Sequence changes in a minibinder against a YdhG-like domain-containing protein

The target was a YdhG-like domain-containing protein from Pseudomonadota.

Target sequence: MAEPKTKPTSQSLADFLAGQPDARRRDCEAIDAMMREASGEPAVMWGAIVGYGRYLAPRADGSAYEWPMIGFSPRKQALVLYLMADFEQQAALLSKVGKHTTSKACLYIKRLSDVDAGVLRQMIERSVAAMEPRRIR

Starting binder sequence: SELREIMEEFRRSLEEADLDDLEEVRDEGMWAMMAEAFFRGETNPEEYAEAFEAEYERLYEEKRRERAAAAQ

The two are predicted to dock like this:
């Protein structure tokens, strides 16, 4: 039986971002600043995900599954923000954030300049607030 | 259940994805399942998450071997 593969690593954020084009790297650095400010946590690499904070999800065998509270990743087609957000409940913020797409728990933007930074910051803050009751440490 | 539907949606996405995109699809599916479990109060997301991770690993190896065979 395979163990979960998503685990924190020792890779630094700076090393991870070094391979990004300058414009994408600058966008990632700005998102990092927003997520550190909202969460009060440092960036930790979880594979290709830059994660902030941790929470425990229960497993059937009585152990726990650790997962980052929020995060982001620069991907080929988009900057992906991994938010613990019920987007149905955040429709007003989504309508104001600027150019984006969504999946169930992910917000996709091409460039940070395509979005309103204040609205994005509010969405990040709301995601942290929702996760706060389960934060560990 | 909604978790099962999310897992099946992303399982199909894994099957369709190119080898280079598999990790991104895996991460999107995992986040979707974890978020759904959190907001709906479901207590056993790991069964679907573990099945999904296993499918990712199987498809990664299958697609990796297919690419290697095509390159010879």
């Amino acid at each position: 039986m395979a163990e979960p593969k998503t685990k924190p690593t020792s890779q630094s954020l700076a090393d991870f971002l070094a391979g990004q084009p300058d414009a994408r790297r600058r966008d990632c650095e700005a998102i990092d600043a927003m997520m550190r400010e909202a969460s009060g946590e440092p960036a930790v690499m979880w594979g290709a995900i830059v994660g902030y904070g941790r929470y425990l999800a229960p497993r059937a065998d009585g152990s726990a599954y650790e997962w980052p509270m929020i995060g982001f990743s620069p991907r080929k087609q988009a900057l992906v923000l991994y938010l613990m957000a019920d987007f149905e409940q955040q429709a007003a913020l989504l309508s104001k954030v600027g150019k984006h797409t969504t999946s169930k728990a992910c917000l996709y933007i091409k460039r940070l300049s395509d979005v309103d930074a204040g609205v994005l910051r509010q969405m990040i803050e709301r995601s942290v607030a929702a996760m706060e009751p389960r934060r560990i440490r | 259940s909604e978790l099962r539907e999310i897992m099946e949606e992303f399982r199909r996405s894994l099957e369709e994805a190119d080898l280079d995109d598999l990790e991104e699809v895996r991460d999107e599916g995992m986040w979707a399942m974890m978020a759904e479990a959190f907001f709906r109060g479901e207590t056993n997301p790991e069964e679907y998450a573990e099945a999904f991770e296993a499918e990712y690993e199987r498809l990664y190896e299958e697609k990796r071997r297919e690419r290697a065979a095509a390159a010879q």

All structures and effects reported here were computed predictions, not measurements.

1. E23→F + E28→K + E53→L was applied to the starting binder, the initial working design. E28 had hydrogen-bonded to and rested against target Y108, while E23 only grazed target A48 and R75, and E53 target K5 and T6. The variant sharply reduced predicted binding and was discarded. It could not be placed reliably on the target. Reversing the charge at position 28 was a plausible cause, though not an isolated one.

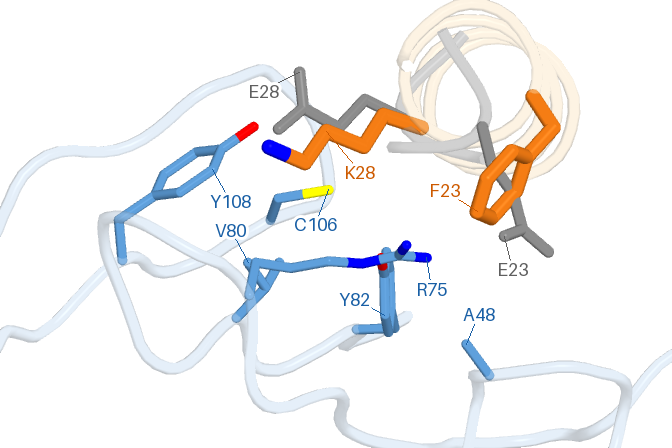
E28→K and E23→F near target A48, R75 and Y108, with old side chains gray, new ones orange and target residues blue. Only one of the repeated predictions is pictured each time, with dashes for its possible hydrogen bonds; the text counts only contacts that most of the models share.

2. In E24→L + D27→E + A32→M, the original E24 had touched target R75, D27 had met target I49 and formed a salt bridge with R75, and A32 had lain against target K104. According to the model, the changes likely diminished binding, and they were dropped. L24 added target A48 and M32 spread across target S103 to C106, but the longer E27 lost the salt bridge. The added packing apparently could not compensate.

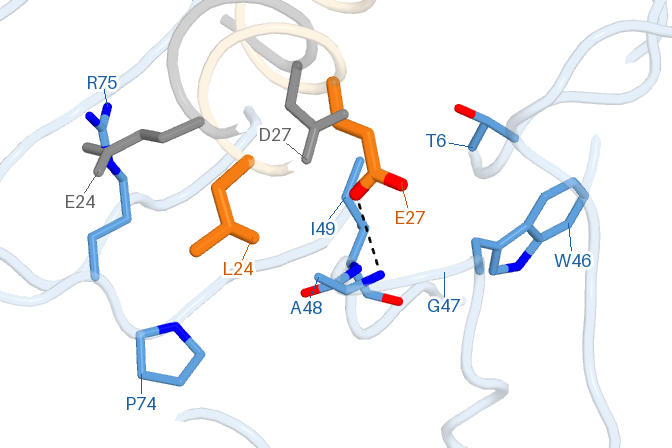
D27→E and E24→L beside target A48, I49 and R75.

3. I6→D + W31→K replaced I6, which leaned on target K104, and W31, which sat among target I49, W67, P68, M69, I70, Y82 and M84. With these changes, the modelled association seemed to deteriorate severely, and neither was kept. No dependable binding geometry emerged. Lysine probably could neither fill that largely nonpolar pocket nor satisfy its charge there.

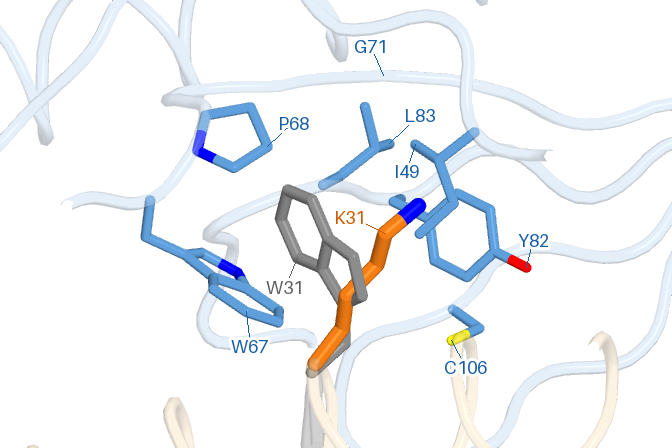
W31→K, overlaid on the earlier design's pose, among target I49, W67, P68 and Y82.

4. E46→D + E57→I altered the binder's third helix. E46 had touched target R59 and A60, hydrogen-bonding to the latter's backbone, and E57 had paired with target K5. The variant did essentially nothing to predicted binding, and the working design stood. D46 formed a salt bridge with target R59, I57 made no lasting contact, and binder F38 and N44 reached target M84 and A60, respectively. Gains may have balanced losses.

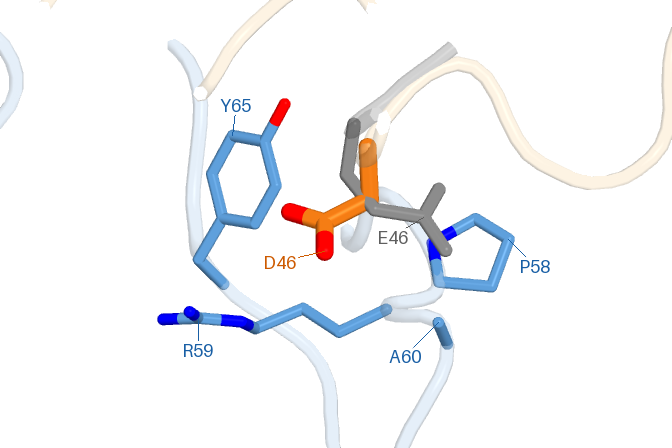
E46→D beside target P58, R59, A60 and Y65.

5. I6→D + D27→L changed I6, a neighbor of target K104, and D27, which touched target I49 and paired with R75. The model indicated that binding likely weakened, so the pair was set aside. D6 formed a salt bridge with target K104 as binder E36 lost its own. L27 lay against target I49 and W67 but could not pair with R75, a loss shared with variant 2 and possibly responsible.

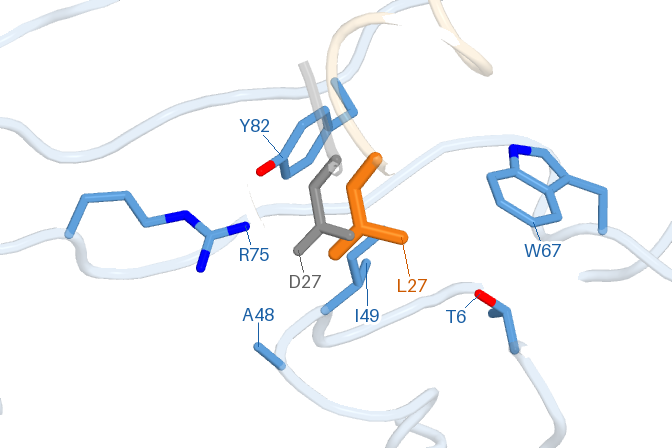
D27→L among target I49, W67, R75 and Y82.

6. E2→F + R26→N replaced E2, a salt-bridge partner of target K104, and R26, which had no persistent partner. The predicted association seemed to deteriorate, and the changes were not adopted. Neither new residue engaged the target consistently. The missing salt bridge may have mattered in this setting, as may the poor helix-forming tendency of asparagine.

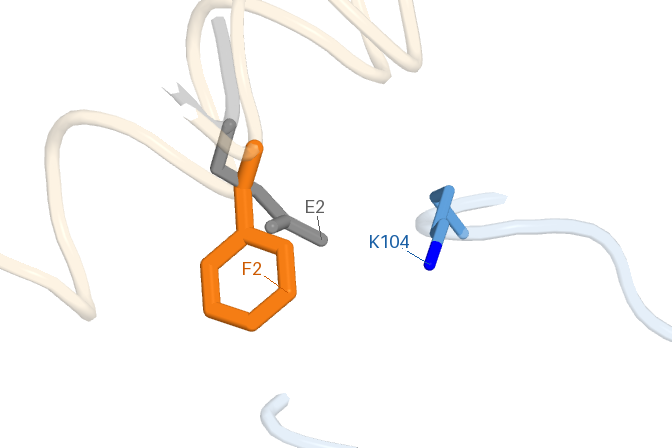
E2→F near target K104.

7. E36→D + F38→M + F39→L lay along the binder's second helix. E36 had paired with target K104, F38 had rested on target M131 and R134, and F39 on target M84, A85 and D86. The variant left predicted binding about level and was not taken up. D36 disengaged and L39 retained only target A85, while M38 kept both partners and added target Y55. Methionine appeared to be an adequate nonpolar substitute at position 38.

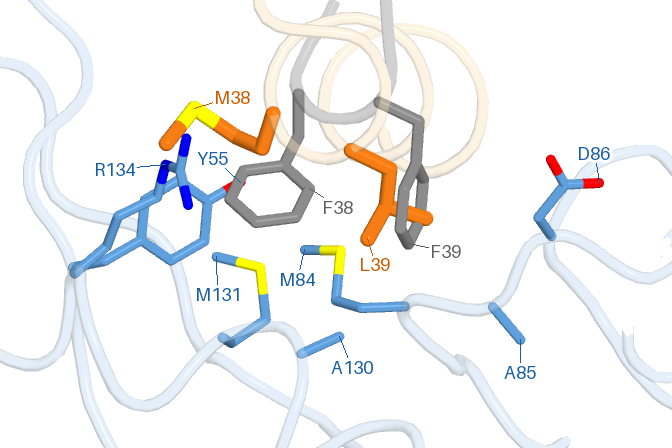
F38→M and F39→L near target Y55, A85, M131 and R134.

8. F38→D + E46→Q changed the binder residues that met target M131 and R134, and target R59 and A60, respectively. By the model's account, this likely diminished binding, and the working design remained. D38 paired with target R134 but left M131. Q46 touched target R59 and Y65 without the backbone hydrogen bond to A60. A new salt bridge may have been poor compensation for nonpolar packing, although neutralizing position 46 could also have contributed.

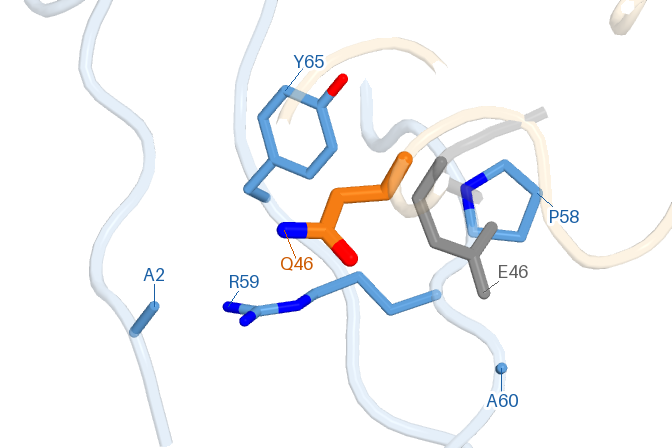
E46→Q beside target R59, A60 and Y65.

9. E2→Q + A32→I + E36→D centered on target K104, which had formed salt bridges with binder E2 and E36 and touched A32. The computed association seemed to weaken, and the set was dropped. Q2 and D36 only brushed that lysine, while I32 contacted it and target C106. Because E36→D had been tolerated in variant 7, losing both salt bridges together or enlarging position 32 was the likelier cause.

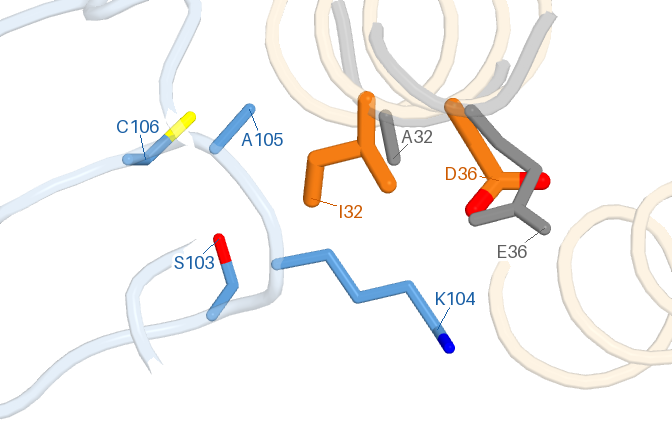
A32→I and E36→D beside target S103, K104, A105 and C106.

10. In D21→E + E24→H, D21 had paired with target K76 and E24 had rested against target R75. The variant made essentially no difference to predicted binding and was not retained. E21 moved its salt bridge to target R75, which H24 still touched, and binder W31 gained a hydrogen bond to the backbone of target L83. One charged partner apparently served about as well as the other.

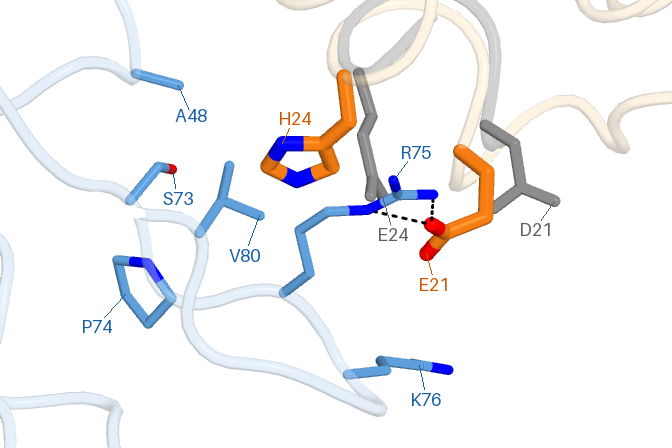
E24→H and D21→E near target R75 and K76.

11. F39→R + E42→M replaced F39, which covered target M84, A85 and D86, and E42, a loop residue without a regular partner. The modelled association seemed to hold, leaving the working design unchanged. R39 only skimmed target M84 and K104, M42 stayed unengaged, and binder E2 and E36 lost their salt bridges to target K104. The contacts did not explain why these losses cost so little.

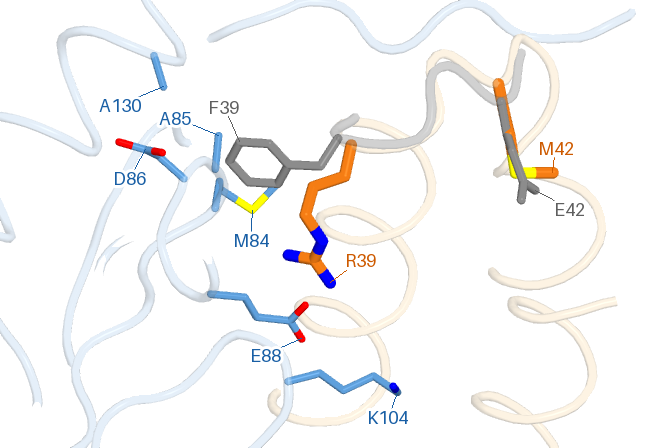
F39→R and E42→M near target M84, D86 and K104.

12. In E23→K + R40→F + E57→Q, E23 had grazed target A48 and R75, R40 had lacked a stable contact, and E57 had paired with target K5. The prediction was that binding likely fell steeply, and the variant was rejected. Its placement was too uncertain to assign contacts. Since the E57 salt bridge had been dispensable in variant 4, repulsion between binder K23 and target R75 was one possible explanation.

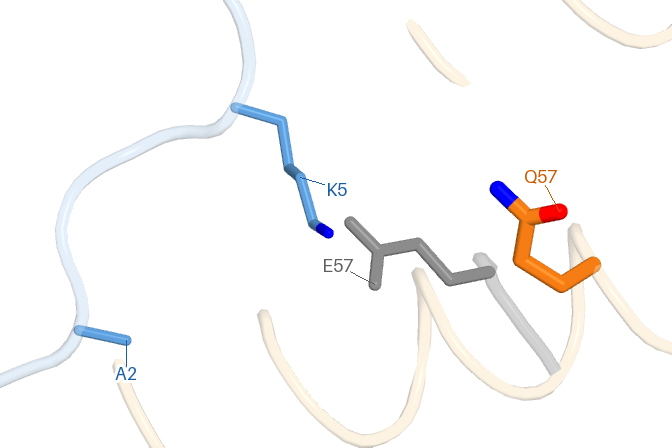
E57→Q near target A2 and K5.

13. E23→W + E57→L put nonpolar residues in place of the glutamate bordering target A48 and R75 and the one paired with target K5. The variant reduced predicted binding and was discarded. W23 settled against target A48, L57 had no lasting partner, and binder A32 lost touch with target K104. The similar E57→I had been tolerated, which cast more suspicion on position 23.

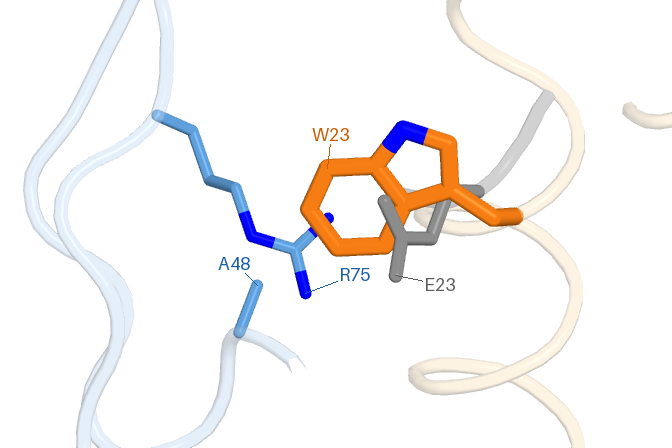
E23→W beside target A48 and R75.

14. E23→M + E46→R removed two binder acids, one at the fringe of target A48 and R75, the other against target R59 and A60. The model suggested that binding likely declined, and neither change was kept. M23 scarcely reached target A48, R46 lay along target P58 to A60 and hydrogen-bonded to the R59 backbone, and binder W31 lost target I49. Removing negative charge near two target arginines may have been unfavorable.

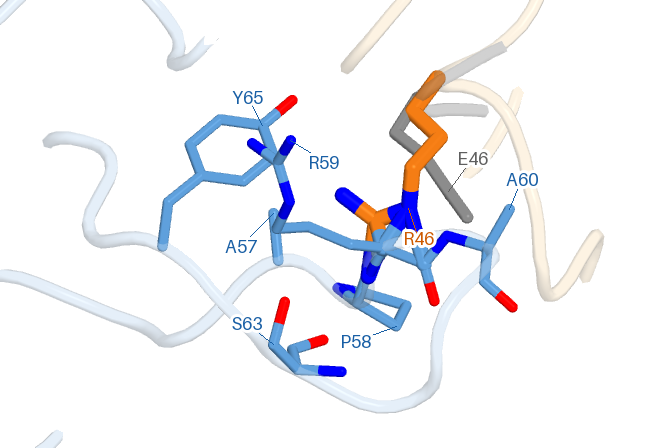
E46→R beside target P58, R59 and A60.

15. In F38→R + E53→Q + E57→P, F38 had lain on target M131 and R134, E53 had brushed target K5 and T6, and E57 had paired with K5. The predicted association seemed to deteriorate, and the working design stood. R38 touched target A130 and M131, Q53 touched target K5, and each hydrogen-bonded to the target backbone; P57 hardly reached K5. A positive charge near target R134, or proline within a helix, could have outweighed the new bonds.

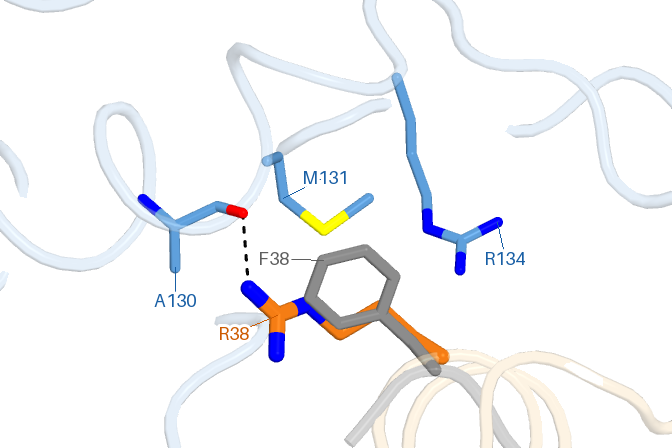
F38→R beside target A130, M131 and R134.

16. E24→R + E28→A replaced E24, which rested on target R75, and E28, which hydrogen-bonded to target Y108. The variant greatly reduced predicted binding and was dropped. No reliable complex was obtained. As in variant 1, the E28 carboxylate had been removed, suggesting that it mattered, although binder R24 might also have repelled target R75.

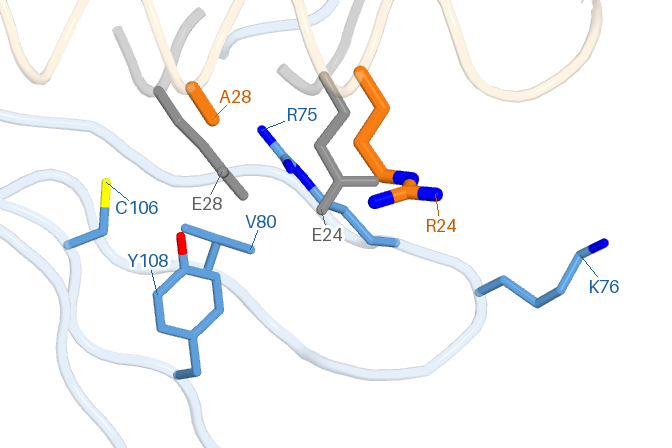
E28→A and E24→R near target R75, K76 and Y108.

17. In E2→R + R26→Y + F39→R, E2 had paired with target K104, R26 had made no consistent contact, and F39 had covered target M84, A85 and D86. According to the model, the combination likely enhanced binding greatly, and it became the working design. Y26 lay against target K5, R39 formed a salt bridge with target D86, and R2 had no regular partner. Target K104 now paired with binder E9 instead of E36, and target K5 with binder E23 instead of E57. F39→R had brought no gain in variant 11, so the tyrosine or the combination may have been decisive, but no change was tested alone.

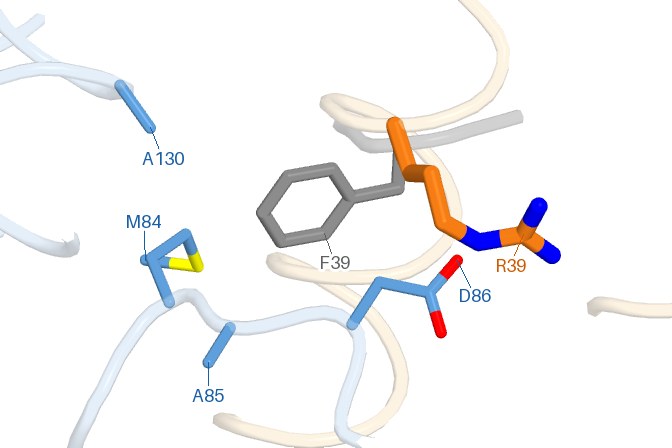
F39→R beside target M84, A85 and D86.

18. E24→D + M34→I + R39→M was made in this new background, where E24 touched target R75, M34 lay among target A57, Y65, W67 and M84, and R39 paired with target D86. The modelled association seemed to deteriorate markedly, and the changes were rejected. The binder shifted, and its D24 and E28 paired with target R75 in place of D27. I34 kept only target Y65 and W67, M39 lost target D86, and binder E23 lost its salt bridge to target K5. Reduced packing by the branched isoleucine and the broken charge pairs probably both contributed.

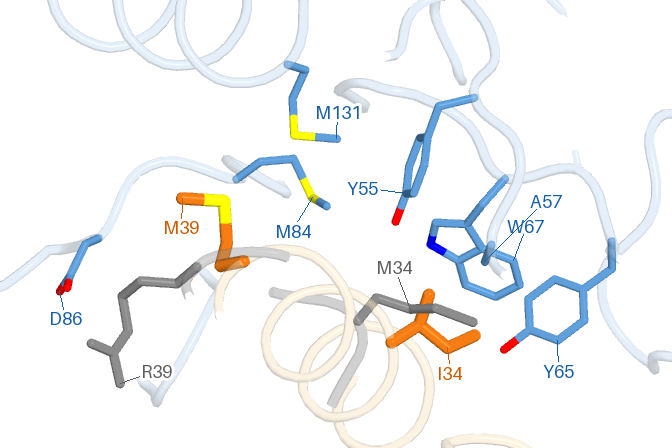
M34→I and R39→M near target Y65, W67, M84 and D86.

19. In E50→F + E53→D, E50 had formed a salt bridge with target R59 and a backbone hydrogen bond with target Y65, while E53 had touched target P4 and K5, bonding to the K5 backbone. The variant improved predicted binding and became the working design. F50 nestled against target A2, E3, P4 and Y65. D53 kept the backbone bond and added a hydrogen bond to target Y65, and binder Y26 gained hydrogen bonds to target T6 and Y65. Together, the ring and the shorter acid probably gave a closer fit between the target's N-terminal segment and Y65.

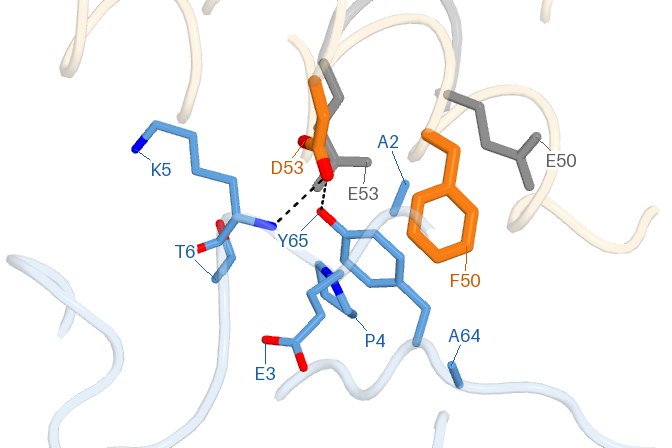
E53→D and E50→F among target A2, E3, P4, K5 and Y65.

The best design overall was variant 19, carrying E2→R + R26→Y + F39→R + E50→F + E53→D. It was predicted to bind far better than the starting binder, with a confidently modelled interface.

Final sequence: SRLREIMEEFRRSLEEADLDDLEEVYDEGMWAMMAEAFRRGETNPEEYAFAFDAEYERLYEEKRRERAAAAQ

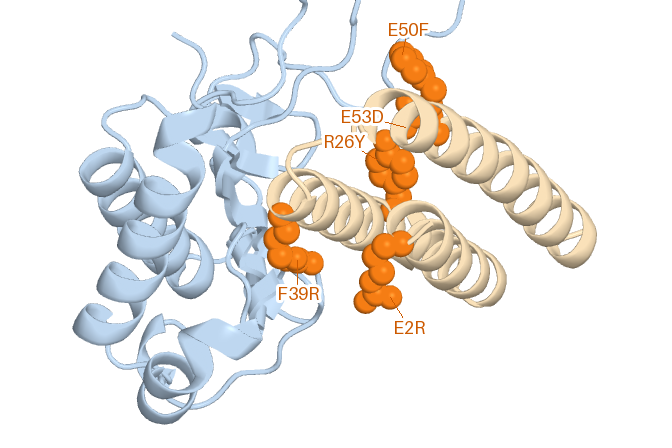
The final complex, with the target pale blue, the binder pale orange and side chains that differ from the start as orange spheres.

The predictions favored a nonpolar core on the binder's second helix: W31 in the pocket lined by target I49, W67, Y82 and M84, with M30 and M34 against target W67. Position 38 suited phenylalanine or methionine beside target M131. Around this core they favored matched polar partners, namely binder D27 with target R75, E28 with target S103 and Y108, E23 with target K5, E9 with target K104, and R39 beside target D86. Aromatic residues at binder positions 26 and 50, with aspartate at 53, extended the interface over the target's N-terminal segment and Y65.

The predictions disfavored variants that put charge at binder position 6, 31 or 38, replaced E23, D27, E28 or M34, enlarged A32, or removed the acid at 46. Because changes always came in groups, these assignments remained inferences. The starting salt bridges from binder D21, E36 and E57 appeared replaceable, and extra contacts alone did not ensure stronger predicted binding.